Biochemist: The target is a DNA-binding response regulator from Balneolaceae, possibly just one domain of it: MKNGDKQVTNTLTLLEAYSLLSRNECRVLRKMAEGKSNRQIARELFISKKTVENHICNIGCVLNKKGKGLVRAWIDKEQARFLHPK

The starting design is a 64-residue minibinder: PNPPIDEKVQIIGDHIEKMIKAGPSRKQIRLALSILRGYLAHPENLTPATFRRLQELYDQLEAL

Where do they meet?

Structural biologist: Every structure and outcome here is computed, with no experiment behind it. The site is mostly helical. The target offers a hydrophobic patch of Leu14, Leu15, Tyr18 and Phe82, beside a basic stretch of Arg23, Arg27 and Arg30. The binder's first helix lies across both, while its second helix reaches the target around Leu15.

Biochemist: Starting from that design as the current lead, does the binder substitution Glu7→Tyr make it stick better?

Structural biologist: No, predicted binding is worse. Glu7, on the first helix, rests against the target's Arg23 and Arg27 and forms a salt bridge with Arg27. Tyrosine makes no lasting contact, probably because a neutral ring cannot replace that charge pairing.

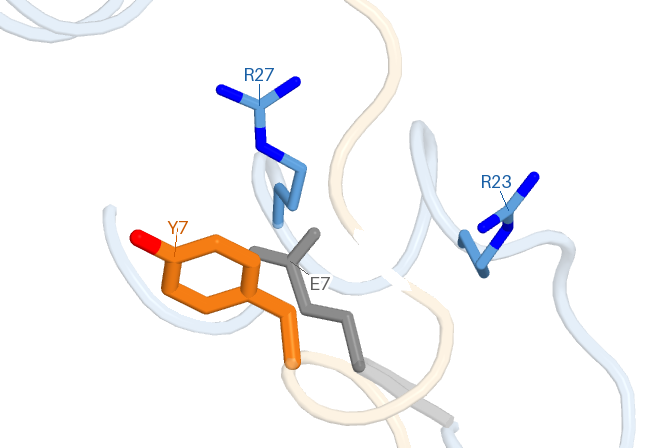
Glu7→Tyr near the target's Arg23 and Arg27, with the old side chain gray, the new one orange and target residues blue. Here and below, any dashes link polar atoms that lie close in one sampled model; the text goes by what most predictions agree on, which may be fewer bonds.

Biochemist: Do Ile11→Leu, His15→Phe, Ile16→Gln and Ala32→Leu together weaken binding?

Structural biologist: Yes, the prediction is far worse, with no reliable bound arrangement. In the current lead, Ile11 and His15 sit on either side of the target's Tyr18, Ile16 touches the target's Leu15, and Ala32 grazes that same leucine. Much of the hydrophobic face changes at once, so no single substitution can be blamed.

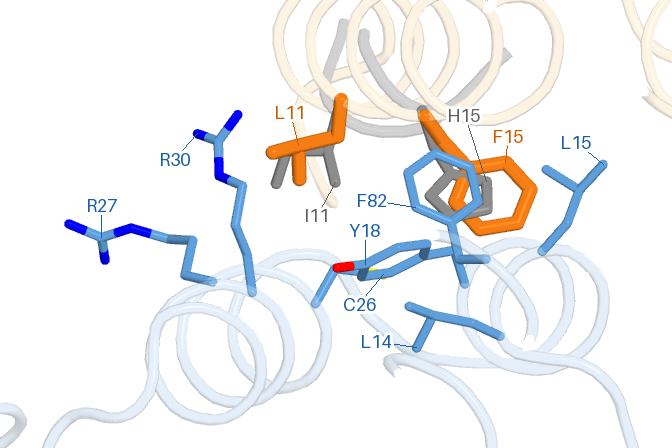
His15→Phe and Ile11→Leu overlaid on the current lead's pose, with target residues including Tyr18, Cys26 and Phe82.

Biochemist: What happens to binding with His15→Val?

Structural biologist: It is predicted to get weaker. His15 contacts the target's Leu14, Leu15, Tyr18 and Phe82. Valine keeps the first three but loses Phe82, which suggests it is too short to span the patch as the histidine ring does.

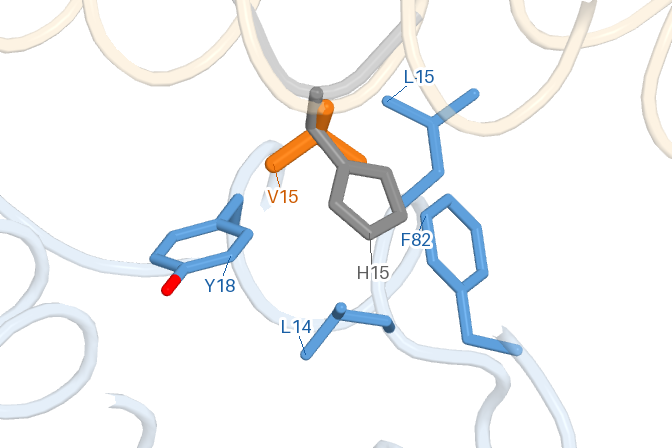
His15→Val among the target's Leu14, Leu15, Tyr18 and Phe82.

Biochemist: Is Lys8→Tyr an upgrade?

Structural biologist: No, a large predicted downgrade. Lys8, on the first helix, lies along the target's Ser19, Arg23 and Cys26 and hydrogen-bonds to the backbone of its Ser19 and Leu21. A flexible chain tipped with an amine suits backbone carbonyls well. Tyrosine probably cannot reproduce that geometry, and the mutant has no convincing placement.

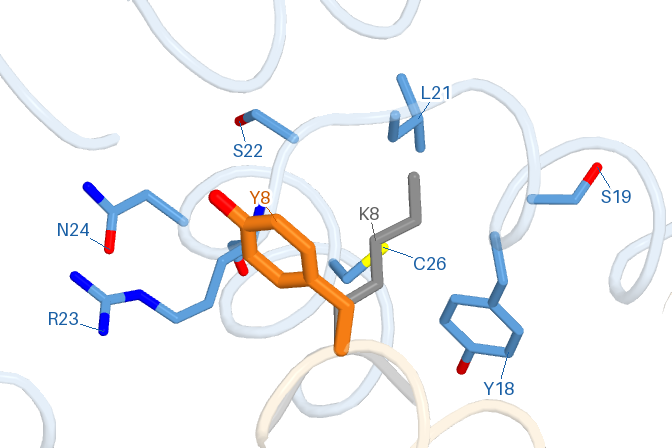
Lys8→Tyr overlaid on the current lead's pose, near target residues including Ser19, Leu21 and Arg23.

Biochemist: Does Asp14→Tyr with Ile35→Gln make it a weaker binder?

Structural biologist: Yes, much weaker in the prediction, and the docking becomes uncertain. Asp14 forms a salt bridge with the target's Arg30, while Ile35, on the second helix, leans on the target's Leu15 and Ser19. The mutant gives up a charge and makes a hydrophobic contact polar, and either could be responsible.

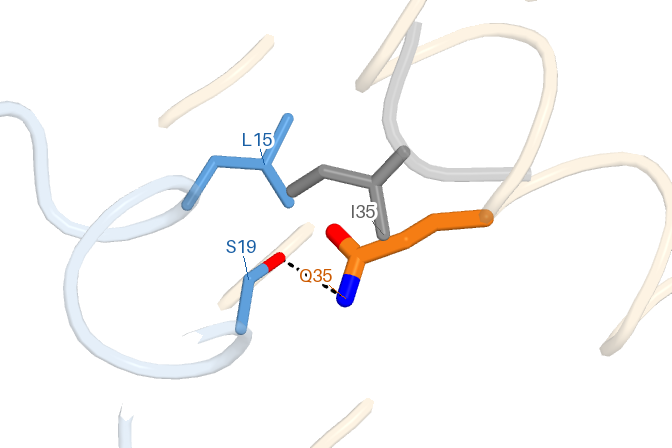
Ile35→Gln beside the target's Leu15 and Ser19.

Biochemist: True or false: the mutant with Glu7→Asp and Lys8→Trp would outperform the current lead.

Structural biologist: False, it is predicted to underperform badly, without a dependable pose. Aspartate keeps the charge facing the target's Arg27 but has less reach, and tryptophan removes the amine that binds the target's backbone. Given the tyrosine result, position 8 may explain this by itself.

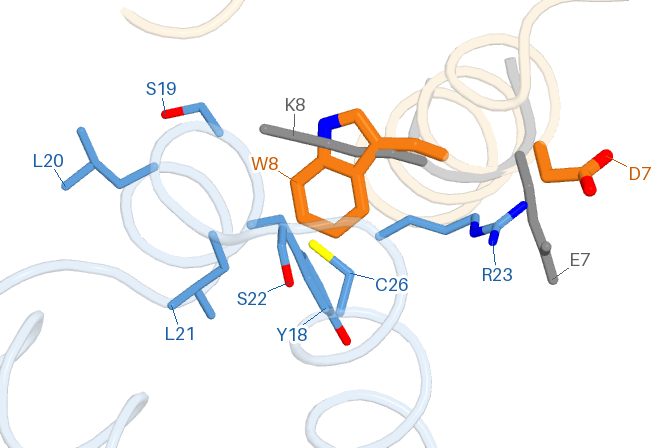
Lys8→Trp and Glu7→Asp overlaid on the current lead's pose, near target residues including Ser19, Leu21 and Arg23.

Biochemist: Does Ile11→Tyr improve the binder's grip?

Structural biologist: No, the computed result is far worse. Ile11 nestles between the target's Tyr18, Cys26, Arg27 and Arg30. With tyrosine no trustworthy complex emerges, plausibly because the ring does not fit a recess that suits a compact, branched side chain.

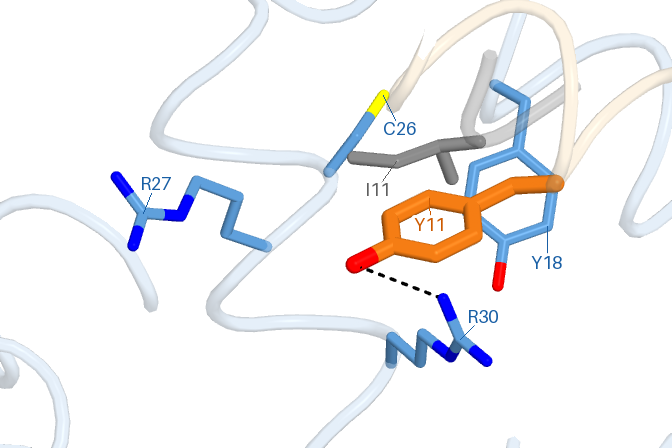
Ile11→Tyr among the target's Tyr18, Cys26, Arg27 and Arg30.

Biochemist: Does Ala32→Val weaken binding?

Structural biologist: Yes, sharply, according to the prediction, and the binding mode is left unresolved. Ala32, on the second helix, only brushes the target's Leu15, so lost contacts hardly explain it. A bigger side chain may crowd the interface or the binder's own helices.

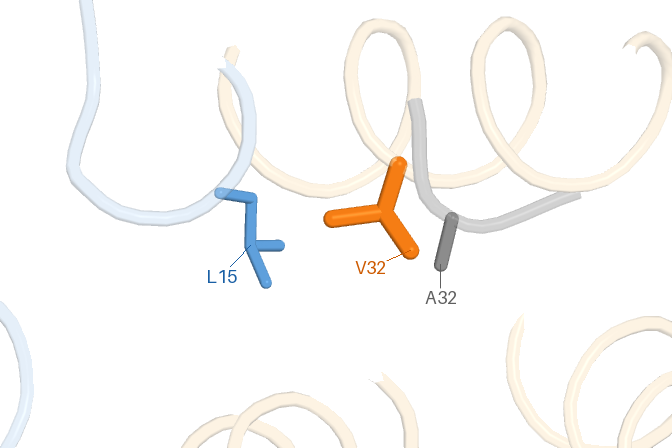
Ala32→Val next to the target's Leu15.

Biochemist: What happens if we go with Ile11→Met?

Structural biologist: Predicted binding gets much weaker, with no settled pose. Methionine is hydrophobic and close to isoleucine in volume, but it is unbranched and more flexible. The recess by the target's Tyr18 and Cys26 seems to select for shape as well as hydrophobicity.

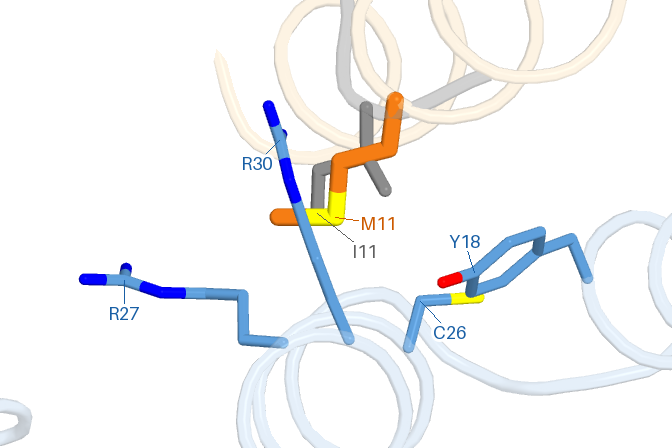
Ile11→Met among the target's Tyr18, Cys26, Arg27 and Arg30.

Biochemist: Is Lys8→Ser with Ala22→Leu an upgrade?

Structural biologist: No, a steep predicted downgrade, and the binder cannot be placed with confidence. Serine is probably too short to reach the target backbone that Lys8 binds. Ala22, at the end of the first helix, just skims the target's Phe82, and the effect of leucine there cannot be separated out.

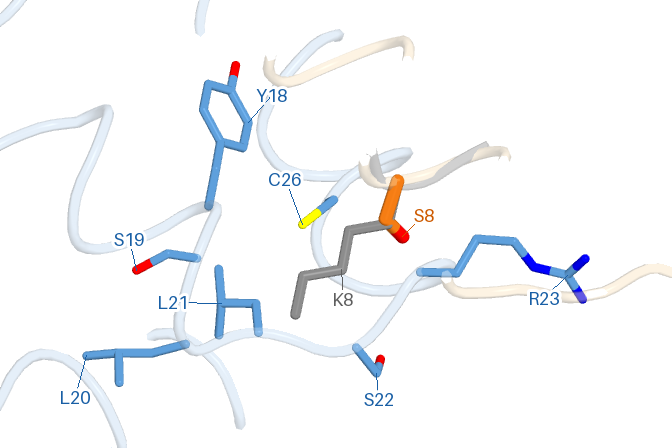
Lys8→Ser overlaid on the current lead's pose, near target residues including Ser19, Leu21 and Cys26.

Biochemist: Do Glu7→Arg, Met19→Val, Gly23→Ser and Leu31→Ile make it a weaker binder?

Structural biologist: Yes, far weaker as modelled, with no credible arrangement. Arginine at position 7 would face the target's arginines, so repulsion is one suspect. But the mutant also shortens Met19, which touches the target's Phe82, and reshapes Leu31, which touches the target's Leu15 and Glu16. Even Gly23, in a binder loop with no persistent target contact, could matter for the turn.

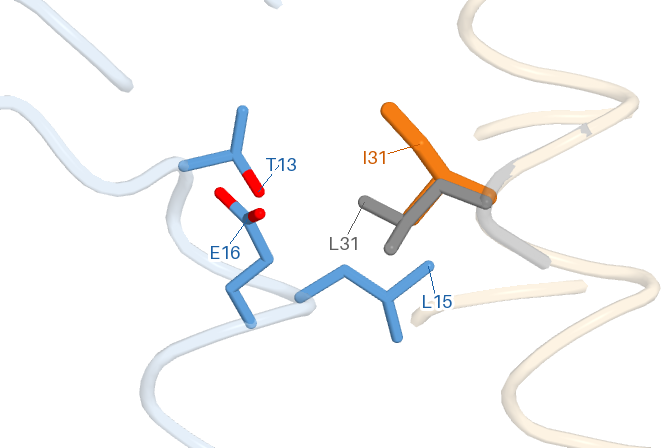
Leu31→Ile overlaid on the current lead's pose, beside the target's Thr13, Leu15 and Glu16.

Biochemist: True or false: the Lys8→Thr mutant would outperform the current lead.

Structural biologist: False, it is predicted to fall far short, again without a secure pose. Threonine can donate a hydrogen bond, but lacks lysine's length and charge. Since a large and a small replacement each fare badly alone, the long reach of an amine to the target's backbone is probably what counts.

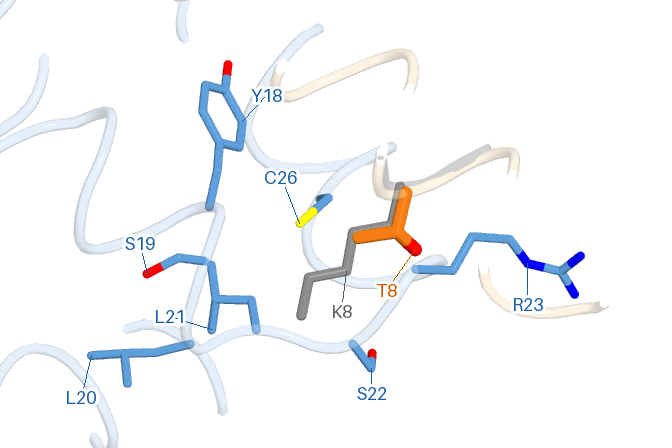
Lys8→Thr overlaid on the current lead's pose, near target residues including Ser19, Leu21 and Cys26.

Biochemist: Does Asp14→Phe with Ala22→Leu make it stick better?

Structural biologist: No, predicted binding is much worse and the orientation is uncertain. Phenylalanine cannot keep the salt bridge to the target's Arg30, and leucine adds bulk near the target's Phe82. Both mutants lacking Asp14 fare badly, which hints that the acid matters, though each carries a second substitution.

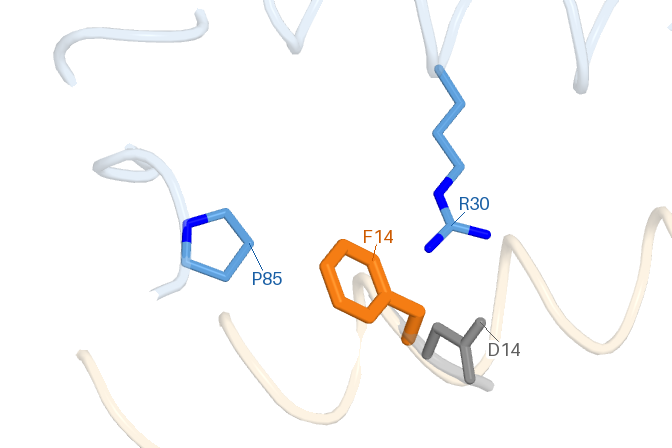
Asp14→Phe near the target's Arg30 and Pro85.

Biochemist: Does Ala32→Tyr weaken binding?

Structural biologist: Yes, the predicted loss is large, and no well-defined complex forms. Alanine's contact with the target's Leu15 is marginal, but with valine and tyrosine both faring poorly, I infer there is little room for anything larger.

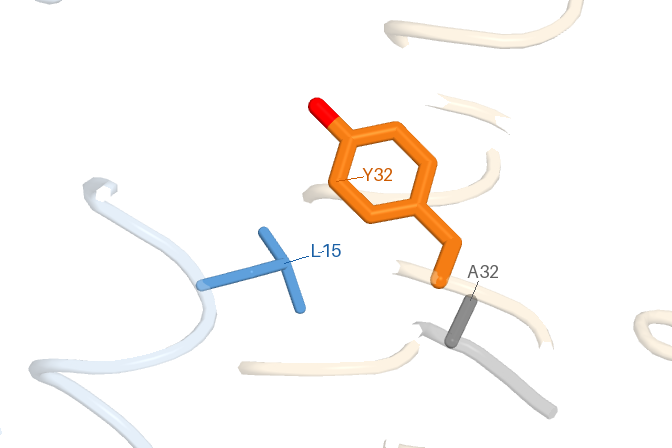
Ala32→Tyr next to the target's Leu15.

Biochemist: What happens to binding with Gly13→Leu?

Structural biologist: It is predicted to improve, and this mutant becomes the current lead. Neither residue holds a contact with the target, although the binder's Glu7 gains a salt bridge to the target's Arg23. Leucine favors helices much more than glycine does, so it may steady the first helix. The contacts alone do not establish that.

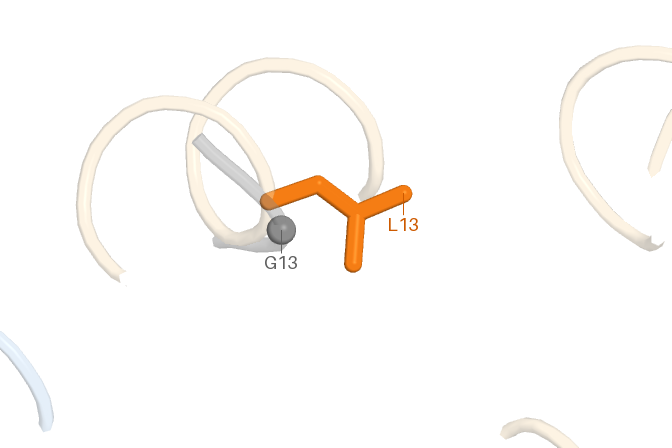
Gly13→Leu, with no target residue near enough to be drawn.

Biochemist: With Leu13 in place, is Ile16→Val plus Ala22→Arg an upgrade?

Structural biologist: Yes, a predicted upgrade, and both carry into the current lead. Val16 retains isoleucine's contact with the target's Leu15. Where alanine scarcely reached the target's Phe82, Arg22 lies against Phe82 and Leu83 and hydrogen-bonds to the Leu83 backbone. Its long chain and polar tip offer a plausible reason, though the two substitutions are not tested apart.

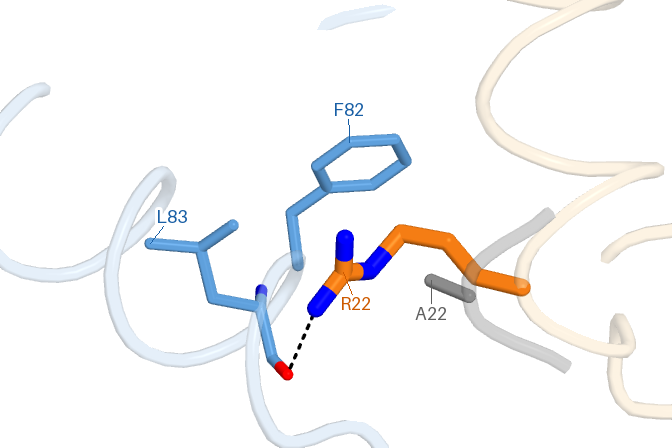
Ala22→Arg beside the target's Phe82 and Leu83.

Biochemist: Does Ile12→Met with Arg22→Tyr make it a weaker binder?

Structural biologist: Yes, it is predicted to be weaker than the current lead. Ile12 touches the target's Tyr18, and methionine adds the target's Leu15 and Ser19. However, the second helix trades contacts: Leu31 loses the target's Leu15, and Ile35 loses the target's Ser19 while gaining its Glu16. Tyr22 keeps Phe82 and Leu83 but drops the backbone hydrogen bond. Either that loss or the repacking could outweigh methionine's extra contacts.

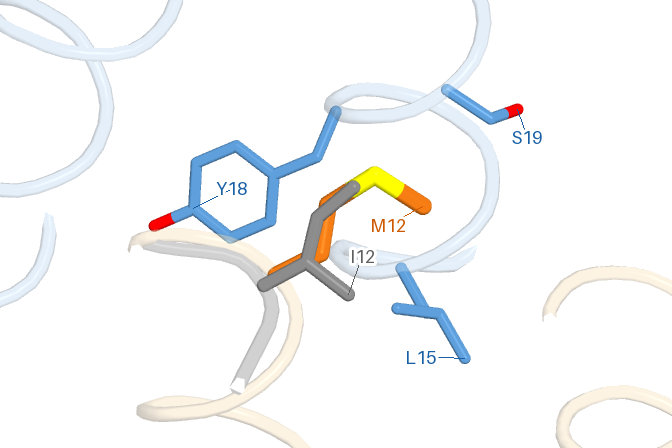
Ile12→Met beside the target's Leu15, Tyr18 and Ser19.

Biochemist: True or false: the His15→Asp mutant would outperform the current lead.

Structural biologist: False, it is predicted to do far worse. Of histidine's partners on the target, Leu14, Leu15, Tyr18 and Phe82, aspartate keeps only Tyr18. Like valine it is short, and it also brings a charge to a hydrophobic patch, which probably adds a cost for shedding water.

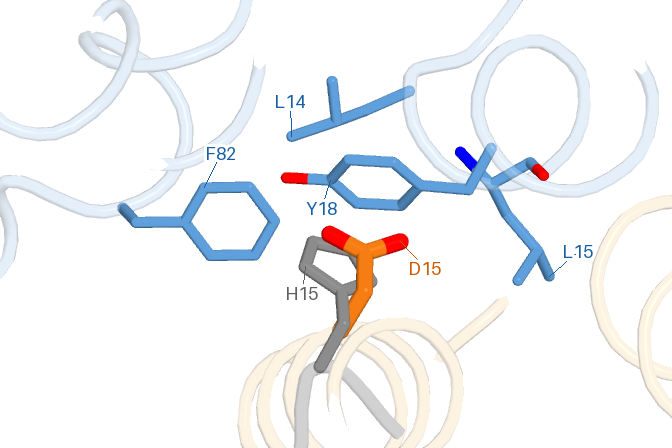
His15→Asp among the target's Leu14, Leu15, Tyr18 and Phe82.

Biochemist: Do Pro4→Glu, Lys18→Ala, Gln28→Glu and Leu33→Lys make it stick better?

Structural biologist: Yes, predicted binding improves, and all of them join the current lead. Pro4, at the start of the first helix, touches the target's Arg23, and glutamate adds a salt bridge to that contact. Ala18 still meets the target's Phe82, while positions 28 and 33 on the second helix have no steady partner before or after. The binder's Lys8 also gains a hydrogen bond to the target's Tyr18 backbone, and Arg22 reaches the target's Pro85. The new charge pair is an appealing explanation, but the credit belongs to the set.

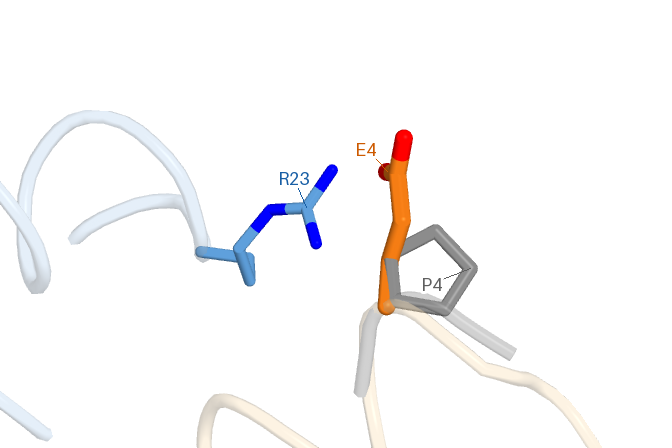
Pro4→Glu beside the target's Arg23.

Biochemist: Which design comes out best overall?

Structural biologist: That one. It has a confidently modelled interface and is predicted to be far better than the start. It carries Pro4→Glu, Gly13→Leu, Ile16→Val, Lys18→Ala, Ala22→Arg, Gln28→Glu and Leu33→Lys.

Its sequence is: PNPEIDEKVQIILDHVEAMIKRGPSRKEIRLAKSILRGYLAHPENLTPATFRRLQELYDQLEAL

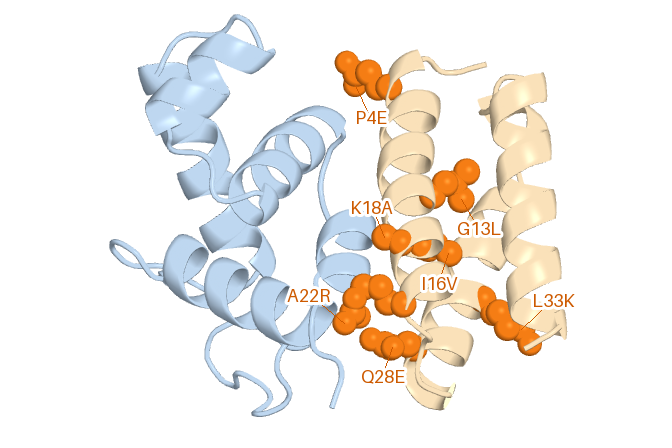
The whole final complex, with the target pale blue, the binder pale orange and side chains that differ from the start as orange spheres.

Biochemist: So what does this target want from a binder?

Structural biologist: The predictions favor a helix with acids facing the target's arginines: Glu4 toward Arg23, Glu7 toward Arg23 and Arg27, and Asp14 toward Arg30. Of these, only Glu7 is tested alone. They also favor Lys8 for reaching the target's backbone, the branched Ile11 in its recess, and the His15 ring across the hydrophobic patch.

Around that core, the binder's Ile12, Val16, Leu31 and Ile35 supply hydrophobic packing near the target's Leu15 and Tyr18. The binder's Ala18, Met19 and Arg22 gather around the target's Phe82, whose backbone takes Arg22's hydrogen bond in the final model. Away from the contacts, leucine is preferred to glycine at binder position 13.

The predictions argue against removing the charge at binder position 7, replacing Lys8, reshaping Ile11, putting a short or acidic side chain at 15, or enlarging Ala32.